A glutamate on an exposed helix sat in the middle of this site, with a phenylalanine and a methionine to one side and a run of acidic residues to the other. The target was a polymerase beta nucleotidyltransferase domain-containing protein from Cytophagales, and the binder was an antibody Fv.

Target sequence: MTTQEQNTAIINYLMPYKPTKIGVFGSVARGENTNNSDLDLLINLGTPIDLFQFMEIWDDLEVLLNTKVDLVTENALKSSNQRVQKNINQDIVFIYEK

Starting design: VH: QVQLQESGPGLVKPSETLSLTCTVSGFPVSNAIWHWVRQAPGKGLEWLGVIYRGGITNYNTPFTSRLTISVDTSKNQFSLKLSSVTAADTAVYYCARFLIGGLLHWGQGTLVTVSS VL: EIVLTQSPDFQSVTPKEKVTITCRASQSVYANLHWYQQKPDQSPKLLIKHATTLASGIPSRFSGSGSGTDFTLTINSLEAEDAATYYCQQTYSSPYTFGQGTKLEIK

Backbone model:
């Protein structure tokens, strides 16, 4: 699956949840990824979701992309420590913004 | 190709525990989200509960005190236990896999009758 | 708990005609509404996911529409093999309830 195919699949899958932002960060965003690298995703959704829906979305993305995904919400990022916020914000590449 | 097969006793006495196993073929049981759904004879579908990867469960409200869903990775199975059954628990029981916005893979279903 | 109410409970339909089945949620489920077909003595089969997306291998005569509280399943040219019971299900909020079902028969 190419990077463009991967990004298109992510965006199409999330569209029912009315995403406002979808970003890739970490090794994939830096071009340092290997075949075994996780895909690090940040999302912000317009539809409210609970923990169970979050777990469903996370699992669906891993199946859809046939790779391990590390899924983070924008709210979880804002609640993390400043070092984590800085590291993610330095790397992030938005594949979708409203 | 993923295949699901329910198994267990077809007859359970009132007040006892209904115990069913879903055997998963073609896919590791640890790598998916698994549901149980039932259907009383001539009635509609009733969602019972789900087990997520990592073992977190979520059960339908009337069943929270009676229902246990668990995974056995060594046998590639997941299971349902429903305690203190009554005739109202007579139904066809389905195991199913949640995949990309829906219950895509279903077992064939197994009828469990609760009777003296 | 979110109640899903389907309409009608039963419908007898002439082949080749358009069929619509509705599902109304007691509160918004956004797009978290899915449709299933169940033939006698068979397991349910996923038709539509997330209100509008056709599941893989499902004929294009099936379509879904709606969001929020009001949803519709449409069969644009009914085939004899479409005689079945149809269920909606929401996965927005636990418990993930089903509608009561709509039975379609062929005249």
């Amino acid at each position: 699956m190419t990077t463009q195919e991967q990004n298109t699949a992510i965006i199409n899958y999330l569209m029912p949840y009315k995403p406002t932002k979808i970003g890739v960060f970490g090794s994939v965003a830096r071009g340092e990824n290997t075949n075994n690298s996780d895909l690090d995703l940040l999302i912000n959704l317009g539809t409210p979701i609970d923990l169970f829906q979050f777990m469903e979305i996370w699992d669906d993305l891993e199946v859809l992309l046939n790779t391990k995904v590390d899924l983070v919400t924008e709210n979880a990022l804002k609640s993390s420590n400043q070092r984590v916020q800085k590291n993610i914000n330095q790397d992030i590449v938005f594949i979708y913004e409203k | 190709q993923v295949q699901l097969q329910e198994s267990g006793p077809g007859l359970v006495k009132p007040s006892e525990t209904l115990s069913l196993t879903c055997t998963v073929s073609g896919f590791p049981v640890s790598n998916a989200i698994w549901h149980w759904v039932r259907q009383a004879p001539g009635k509609g579908l009733e969602w019972l509960g789900v087990i997520y990867r990592g073992g977190i469960t979520n059960y339908n409200t009337p069943f929270t005190s009676r229902l246990t869903i668990s995974v056995d990775t060594s046998k590639n199975q997941f299971s349902l236990k429903l305690s203190s059954v009554t005739a109202a628990d007579t139904a066809v029981y389905y195991c199913a896999r949640f995949l990309i916005g829906g219950l895509l893979h279903w077992g064939q279903g197994t009828l469990v009758t609760v009777s003296s | 708990e979110i109640v899903l109410t389907q309409s009608p409970d039963f419908q007898s339909v002439t082949p080749k005609e358009k069929v619509t089945i509705t599902c109304r949620a007691s509160q918004s489920v956004y797009a978290n509404l899915h449709w299933y077909q169940q033939k006698p003595d068979q397991s349910p089969k996923l038709l539509i996911k997330h209100a509008t997306t056709l599941a893989s291998g499902i004929p294009s005569r099936f379509s879904g529409s709606g969001s929020g509280t009001d949803f519709t399943l449409t069969i644009n040219s009914l085939e004899a093999e479409d005689a079945a019971t149809y269920y909606c299900q929401q996965t927005y909020s636990s418990p993930y309830t089903f509608g009561q079902g709509t039975k379609l028969e062929i005249k």

All structures and binding outcomes here were computed, and none was measured. Numbering runs sequentially along each chain rather than by an antibody convention.

In the starting model that glutamate, target Glu56, accepted hydrogen bonds from VH Tyr52 and VL Tyr96 and lay against VH Ile33 and VH Phe98. VH covered the helical stretch from target Phe52 to Leu64, while VL reached across to target Pro16, Tyr17 and the loop carrying Thr47 and Pro48.

The first round tried VH p.Ile100Val, and the short version of the prediction was much worse binding. The isoleucine, in CDR-H3, had rested on target Tyr13, Asp60 and Leu64, with a backbone hydrogen bond to Asp60. Valine is one carbon smaller and may have fallen short of that patch, but the variant could not be placed reliably on the target, so this was only an inference.

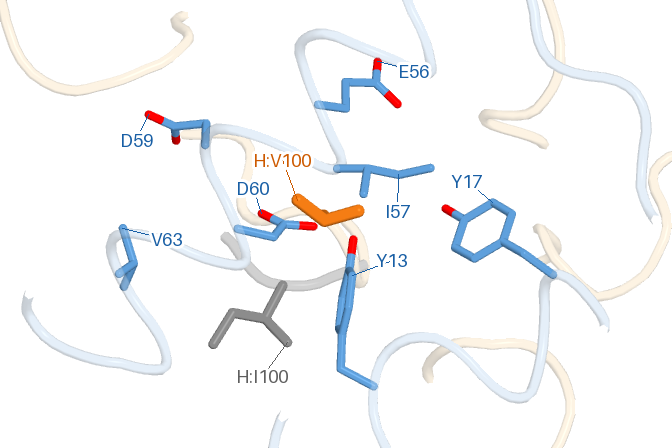
VH p.Ile100Val is laid onto the earlier pose near target Tyr13, Asp60 and Val63, with the old side chain gray, the new one orange and target residues blue. Only one of the repeated predictions is pictured each time, with dashes for its possible hydrogen bonds; the description keeps to bonds found in a majority of the models.

In the next round, VH p.Asn58Tyr was predicted to be strongly detrimental relative to the starting design. The small CDR-H2 asparagine had leaned on target Phe52. A tyrosine might in principle stack there, but no dependable binding geometry emerged, perhaps because the ring needed more room than was available.

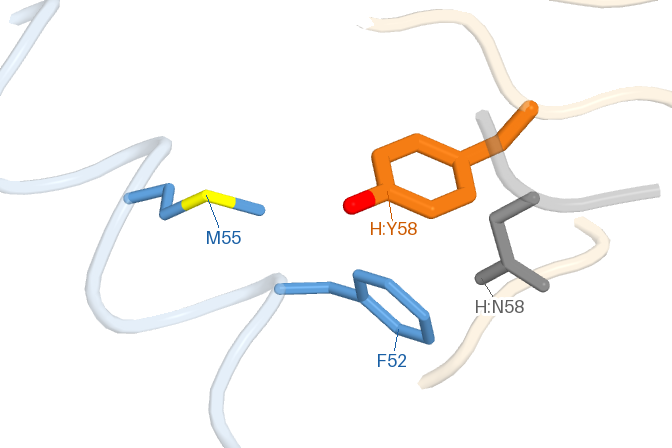
VH p.Asn58Tyr is shown beside target Phe52 and Met55.

Incorporating VH p.Ile33Lys was expected to reduce affinity. This CDR-H1 isoleucine had lain against target Glu56 and Asp59, where a positive charge looks attractive on paper. The lysine variant's position was uncertain; possibly a compact, branched side chain fitted the helix better than a flexible one that is costly to strip of water.

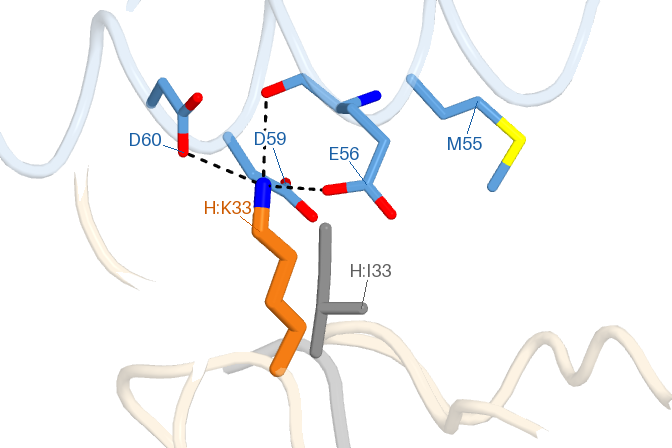
VH p.Ile33Lys is shown with target Glu56, Asp59 and Asp60.

Engineered into the starting design, VH p.Asn58Tyr + VL p.Asn32Phe loosened predicted binding. The VH asparagine had touched target Phe52, and the VL asparagine, in CDR-L1, had hydrogen-bonded to target Gln53. The setback was smaller than with the VH replacement alone, but the complex was too uncertain to show what either ring did.

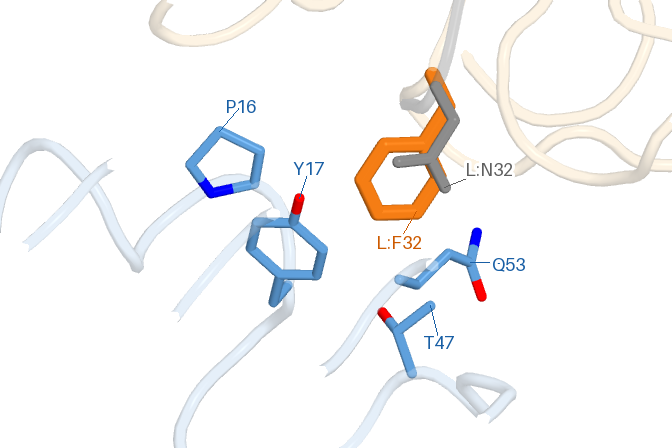
The VL p.Asn32Phe half of the pair is shown near target Tyr17, Thr47 and Gln53.

For VL p.Ala31Ser, the computed verdict was likely worse binding. The CDR-L1 alanine had sat against target Pro16, and the serine variant had no trustworthy placement. A proline ring offers a hydroxyl no partner, which could explain a preference for the plain methyl.

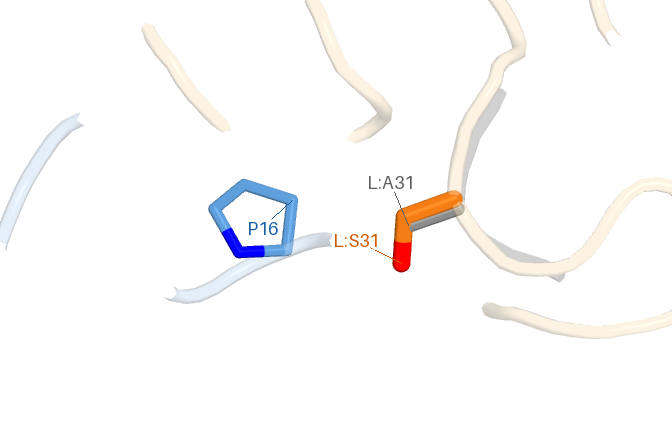
VL p.Ala31Ser is shown next to target Pro16.

VL p.Tyr30Val + VL p.Tyr92Leu was modelled as highly detrimental against the starting design, still the best design so far. VL Tyr30 had covered target Thr47 and Pro48, while VL Tyr92 in CDR-L3 only grazed that loop and target Gln53. Without the rings, the Fv found no convincing position. Lost cover over the loop was a plausible cause, though the blame could not be divided between the replacements.

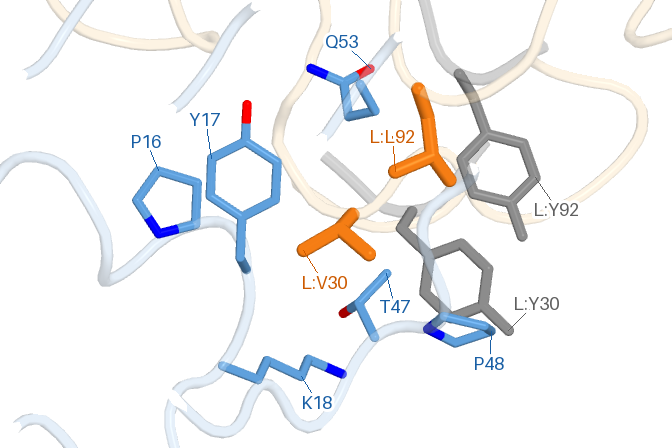
VL p.Tyr30Val + VL p.Tyr92Leu is shown around target Thr47, Pro48 and Gln53.

Introducing VH p.Tyr52Leu was predicted to reduce affinity sharply. This CDR-H2 tyrosine had spread across target Phe52, Met55 and Glu56 and hydrogen-bonded to the glutamate. Leucine keeps the hydrophobicity but lacks the reach and the hydroxyl, which probably mattered, although its own contacts could not be read with confidence.

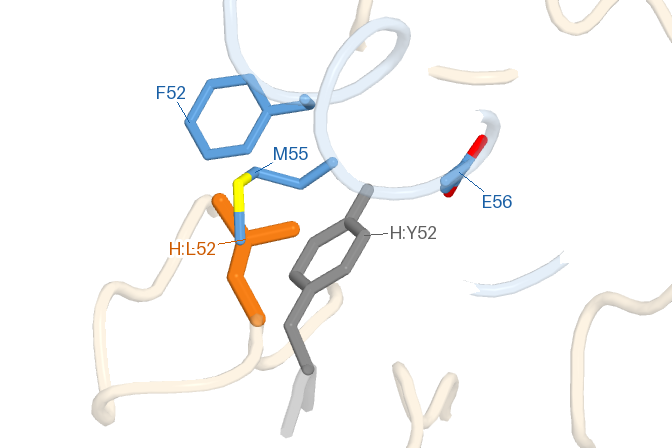
VH p.Tyr52Leu is shown against target Phe52, Met55 and Glu56.

Built alone into the starting design, VL p.Asn32Phe tightened predicted binding and was carried forward. The asparagine's hydrogen bond to target Gln53 gave way to a ring nestled against target Tyr17 and Thr47. VL Tyr92 also gained a hydrogen bond to the backbone of target Pro48, while those from the VH Gly101 backbone to target Asp60 and from VL His50 to target Tyr17 disappeared. The new packing and loop contact apparently outweighed the polar losses.

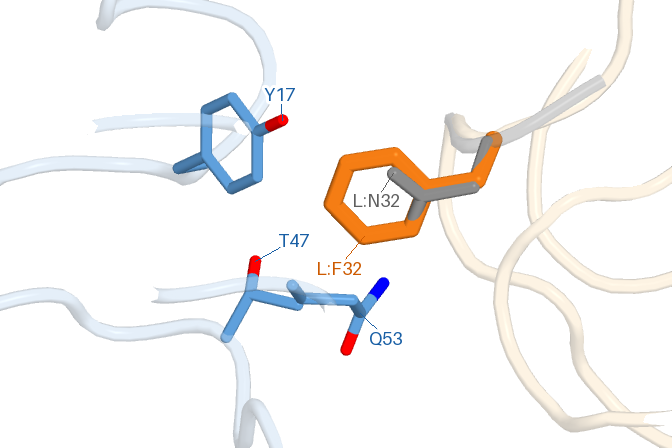
VL p.Asn32Phe is shown among target Tyr17, Thr47 and Gln53.

On that new background, the short version for VH p.Tyr52Val was worse predicted binding. Valine reached only target Met55, giving up Phe52 and the hydrogen bond to Glu56. Its neighbours adjusted too: VH Ile56 shifted from target Met55 to Phe52, VH Arg53 lost its packing against target Asp59, and VL Tyr92 came away from target Gln53. The tyrosine seemed to help seat the surrounding interface.

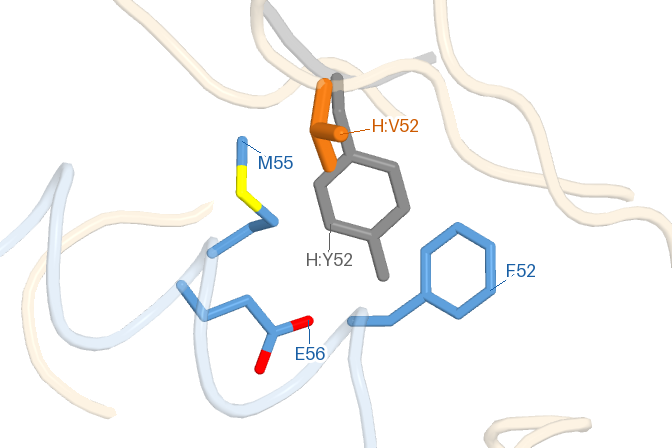
VH p.Tyr52Val is shown with target Phe52, Met55 and Glu56.

VH p.Ile100Leu was computed to be beneficial relative to the best design so far, and it was kept. Leucine retained the contacts with target Tyr13 and Asp60, including the backbone hydrogen bond, but let go of Leu64. The contacts alone did not explain the gain. Taken with the valine result, it suggested that the position needed this much side chain and preferred the branch farther from the backbone.

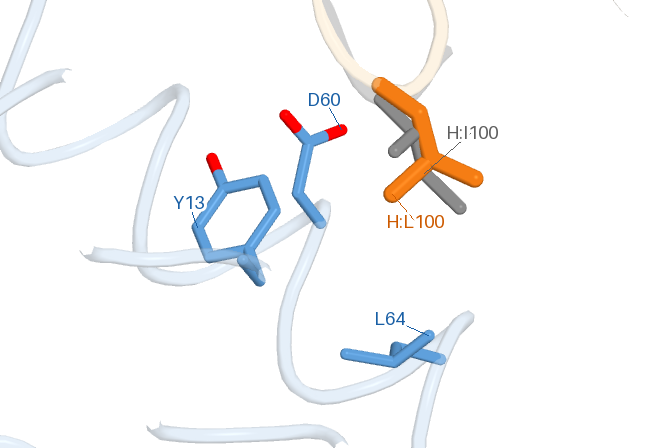
VH p.Ile100Leu is shown beside target Tyr13, Asp60 and Leu64.

Incorporating VH p.Tyr52Leu into this updated design was expected to lower affinity. This time the leucine could be located, touching target Phe52 but neither Met55 nor Glu56. VH Ile56 also lost target Met55, and VL Tyr92 lost target Gln53. Leucine and valine had each preserved a different fragment of the tyrosine's footprint, and neither side chain could bond to the glutamate.

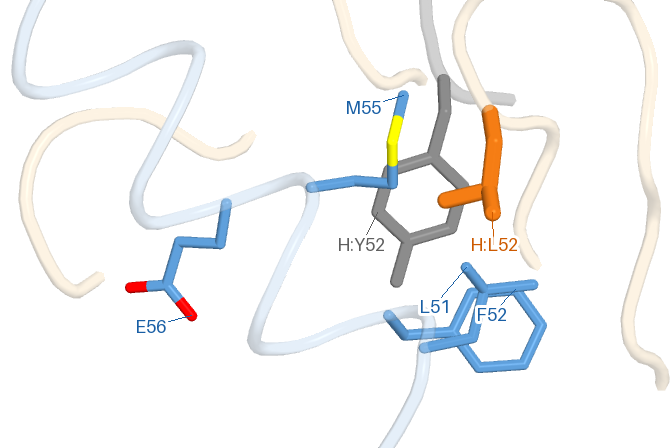
VH p.Tyr52Leu is shown near target Leu51, Phe52, Met55 and Glu56.

Engineered into the best design so far, VL p.Tyr92Lys strengthened modelled binding and joined the retained replacements. Lysine kept the hydrogen bond to the backbone of target Pro48 and turned simple packing against target Gln53 into a hydrogen bond. An amino group on a flexible chain was presumably well suited to serving both acceptors.

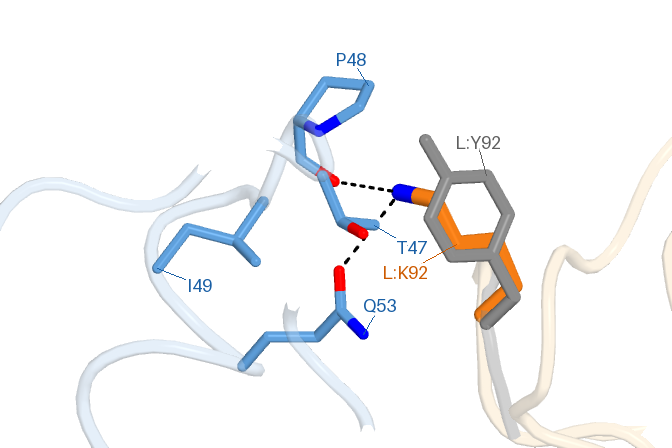
VL p.Tyr92Lys is shown with target Pro48, Ile49 and Gln53.

For VL p.Phe32Pro, the prediction came down to much worse binding. Where phenylalanine had pressed against target Tyr17 and Thr47, proline merely brushed Tyr17 and Gln53. VL Ala31 regained target Pro16 and VL His50 its bond to target Tyr17, but packing was lost between VL Tyr30 and target Pro48, VH Leu100 and target Tyr13, and VH Arg53 and target Asp59. Removing the aromatic ring while constraining the backbone may have shifted the whole Fv.

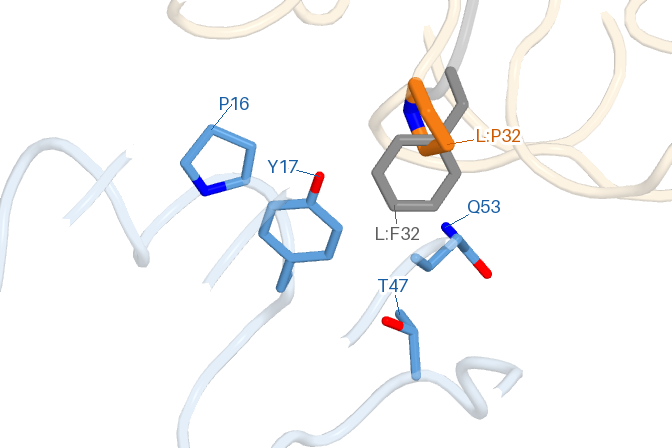
VL p.Phe32Pro is shown near target Pro16, Tyr17, Thr47 and Gln53.

VH p.Arg53Lys + VL p.Tyr96Arg was predicted to benefit binding, and both were carried forward. In CDR-H2, lysine reproduced the arginine's salt bridges to target Asp59 and Glu62. In CDR-L3, the tyrosine by then only skimmed target Phe52 and Glu56, whereas arginine formed a salt bridge with Glu56. VL Lys92 meanwhile lost its hydrogen bond to target Gln53. The new charge pair was a tempting explanation, but neither replacement was tried alone.

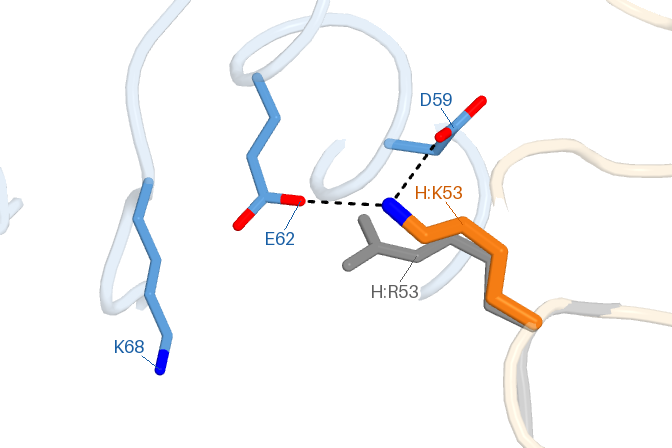
The VH p.Arg53Lys half of the pair is shown with target Asp59, Glu62 and Lys68.

Introducing VL p.Phe32Tyr was expected to leave affinity about the same, so phenylalanine stayed. Tyrosine still lay against target Tyr17, now touched Gln53, and hydrogen-bonded to Thr47 and the Pro48 backbone. VL His50 also gained packing and a hydrogen bond with target Tyr17. The added contacts brought no clear gain, perhaps because they only repaid the cost of taking polar groups out of water.

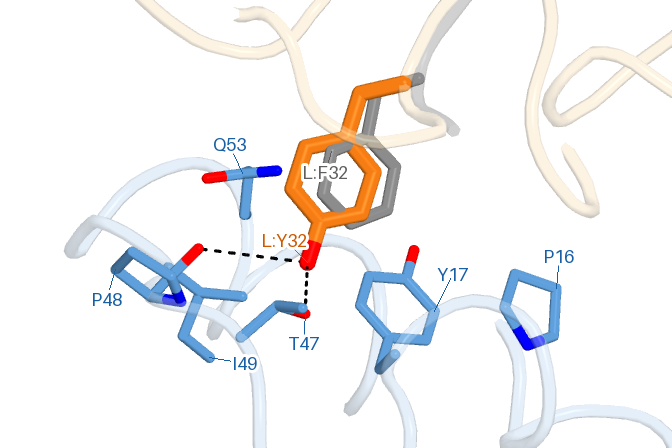
VL p.Phe32Tyr is shown among target Tyr17, Thr47, Pro48 and Gln53.

The best design overall therefore carried VH p.Arg53Lys + VH p.Ile100Leu + VL p.Asn32Phe + VL p.Tyr92Lys + VL p.Tyr96Arg. It was predicted to bind far better than the start, with a confidently modelled interface.

Final design: VH: QVQLQESGPGLVKPSETLSLTCTVSGFPVSNAIWHWVRQAPGKGLEWLGVIYKGGITNYNTPFTSRLTISVDTSKNQFSLKLSSVTAADTAVYYCARFLLGGLLHWGQGTLVTVSS VL: EIVLTQSPDFQSVTPKEKVTITCRASQSVYAFLHWYQQKPDQSPKLLIKHATTLASGIPSRFSGSGSGTDFTLTINSLEAEDAATYYCQQTKSSPRTFGQGTKLEIK

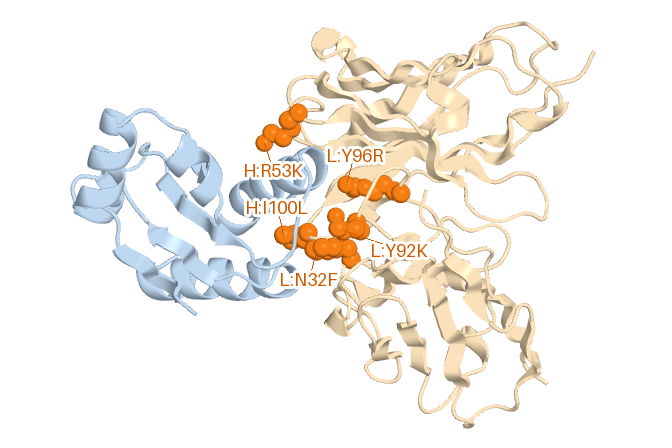
The whole final complex is shown with the target pale blue, the binder pale orange and the side chains that differ from the start as orange spheres.

The predictions favored a binder that met the acidic helix with both close packing and well-placed positive charge. Target Glu56 was best served by tyrosine at VH 52, which also covered target Phe52 and Met55. Arginine at VL 96 facing that glutamate and lysine at VH 53 facing target Asp59 and Glu62 were favored as a pair. On the flanks, the models preferred leucine at VH 100 against target Tyr13 and Asp60, an aromatic ring at VL 32 against target Tyr17, and lysine over tyrosine at VL 92 near the target loop.

They argued against aliphatic substitutes at VH 52, valine at VH 100, proline at VL 32, tyrosine at VH 58, serine at VL 31, and trading both VL Tyr30 and VL Tyr92 for smaller aliphatic residues. Nor did nearby acids guarantee a welcome for positive charge: at VH 33, right against target Glu56 and Asp59, the predictions favored isoleucine over lysine.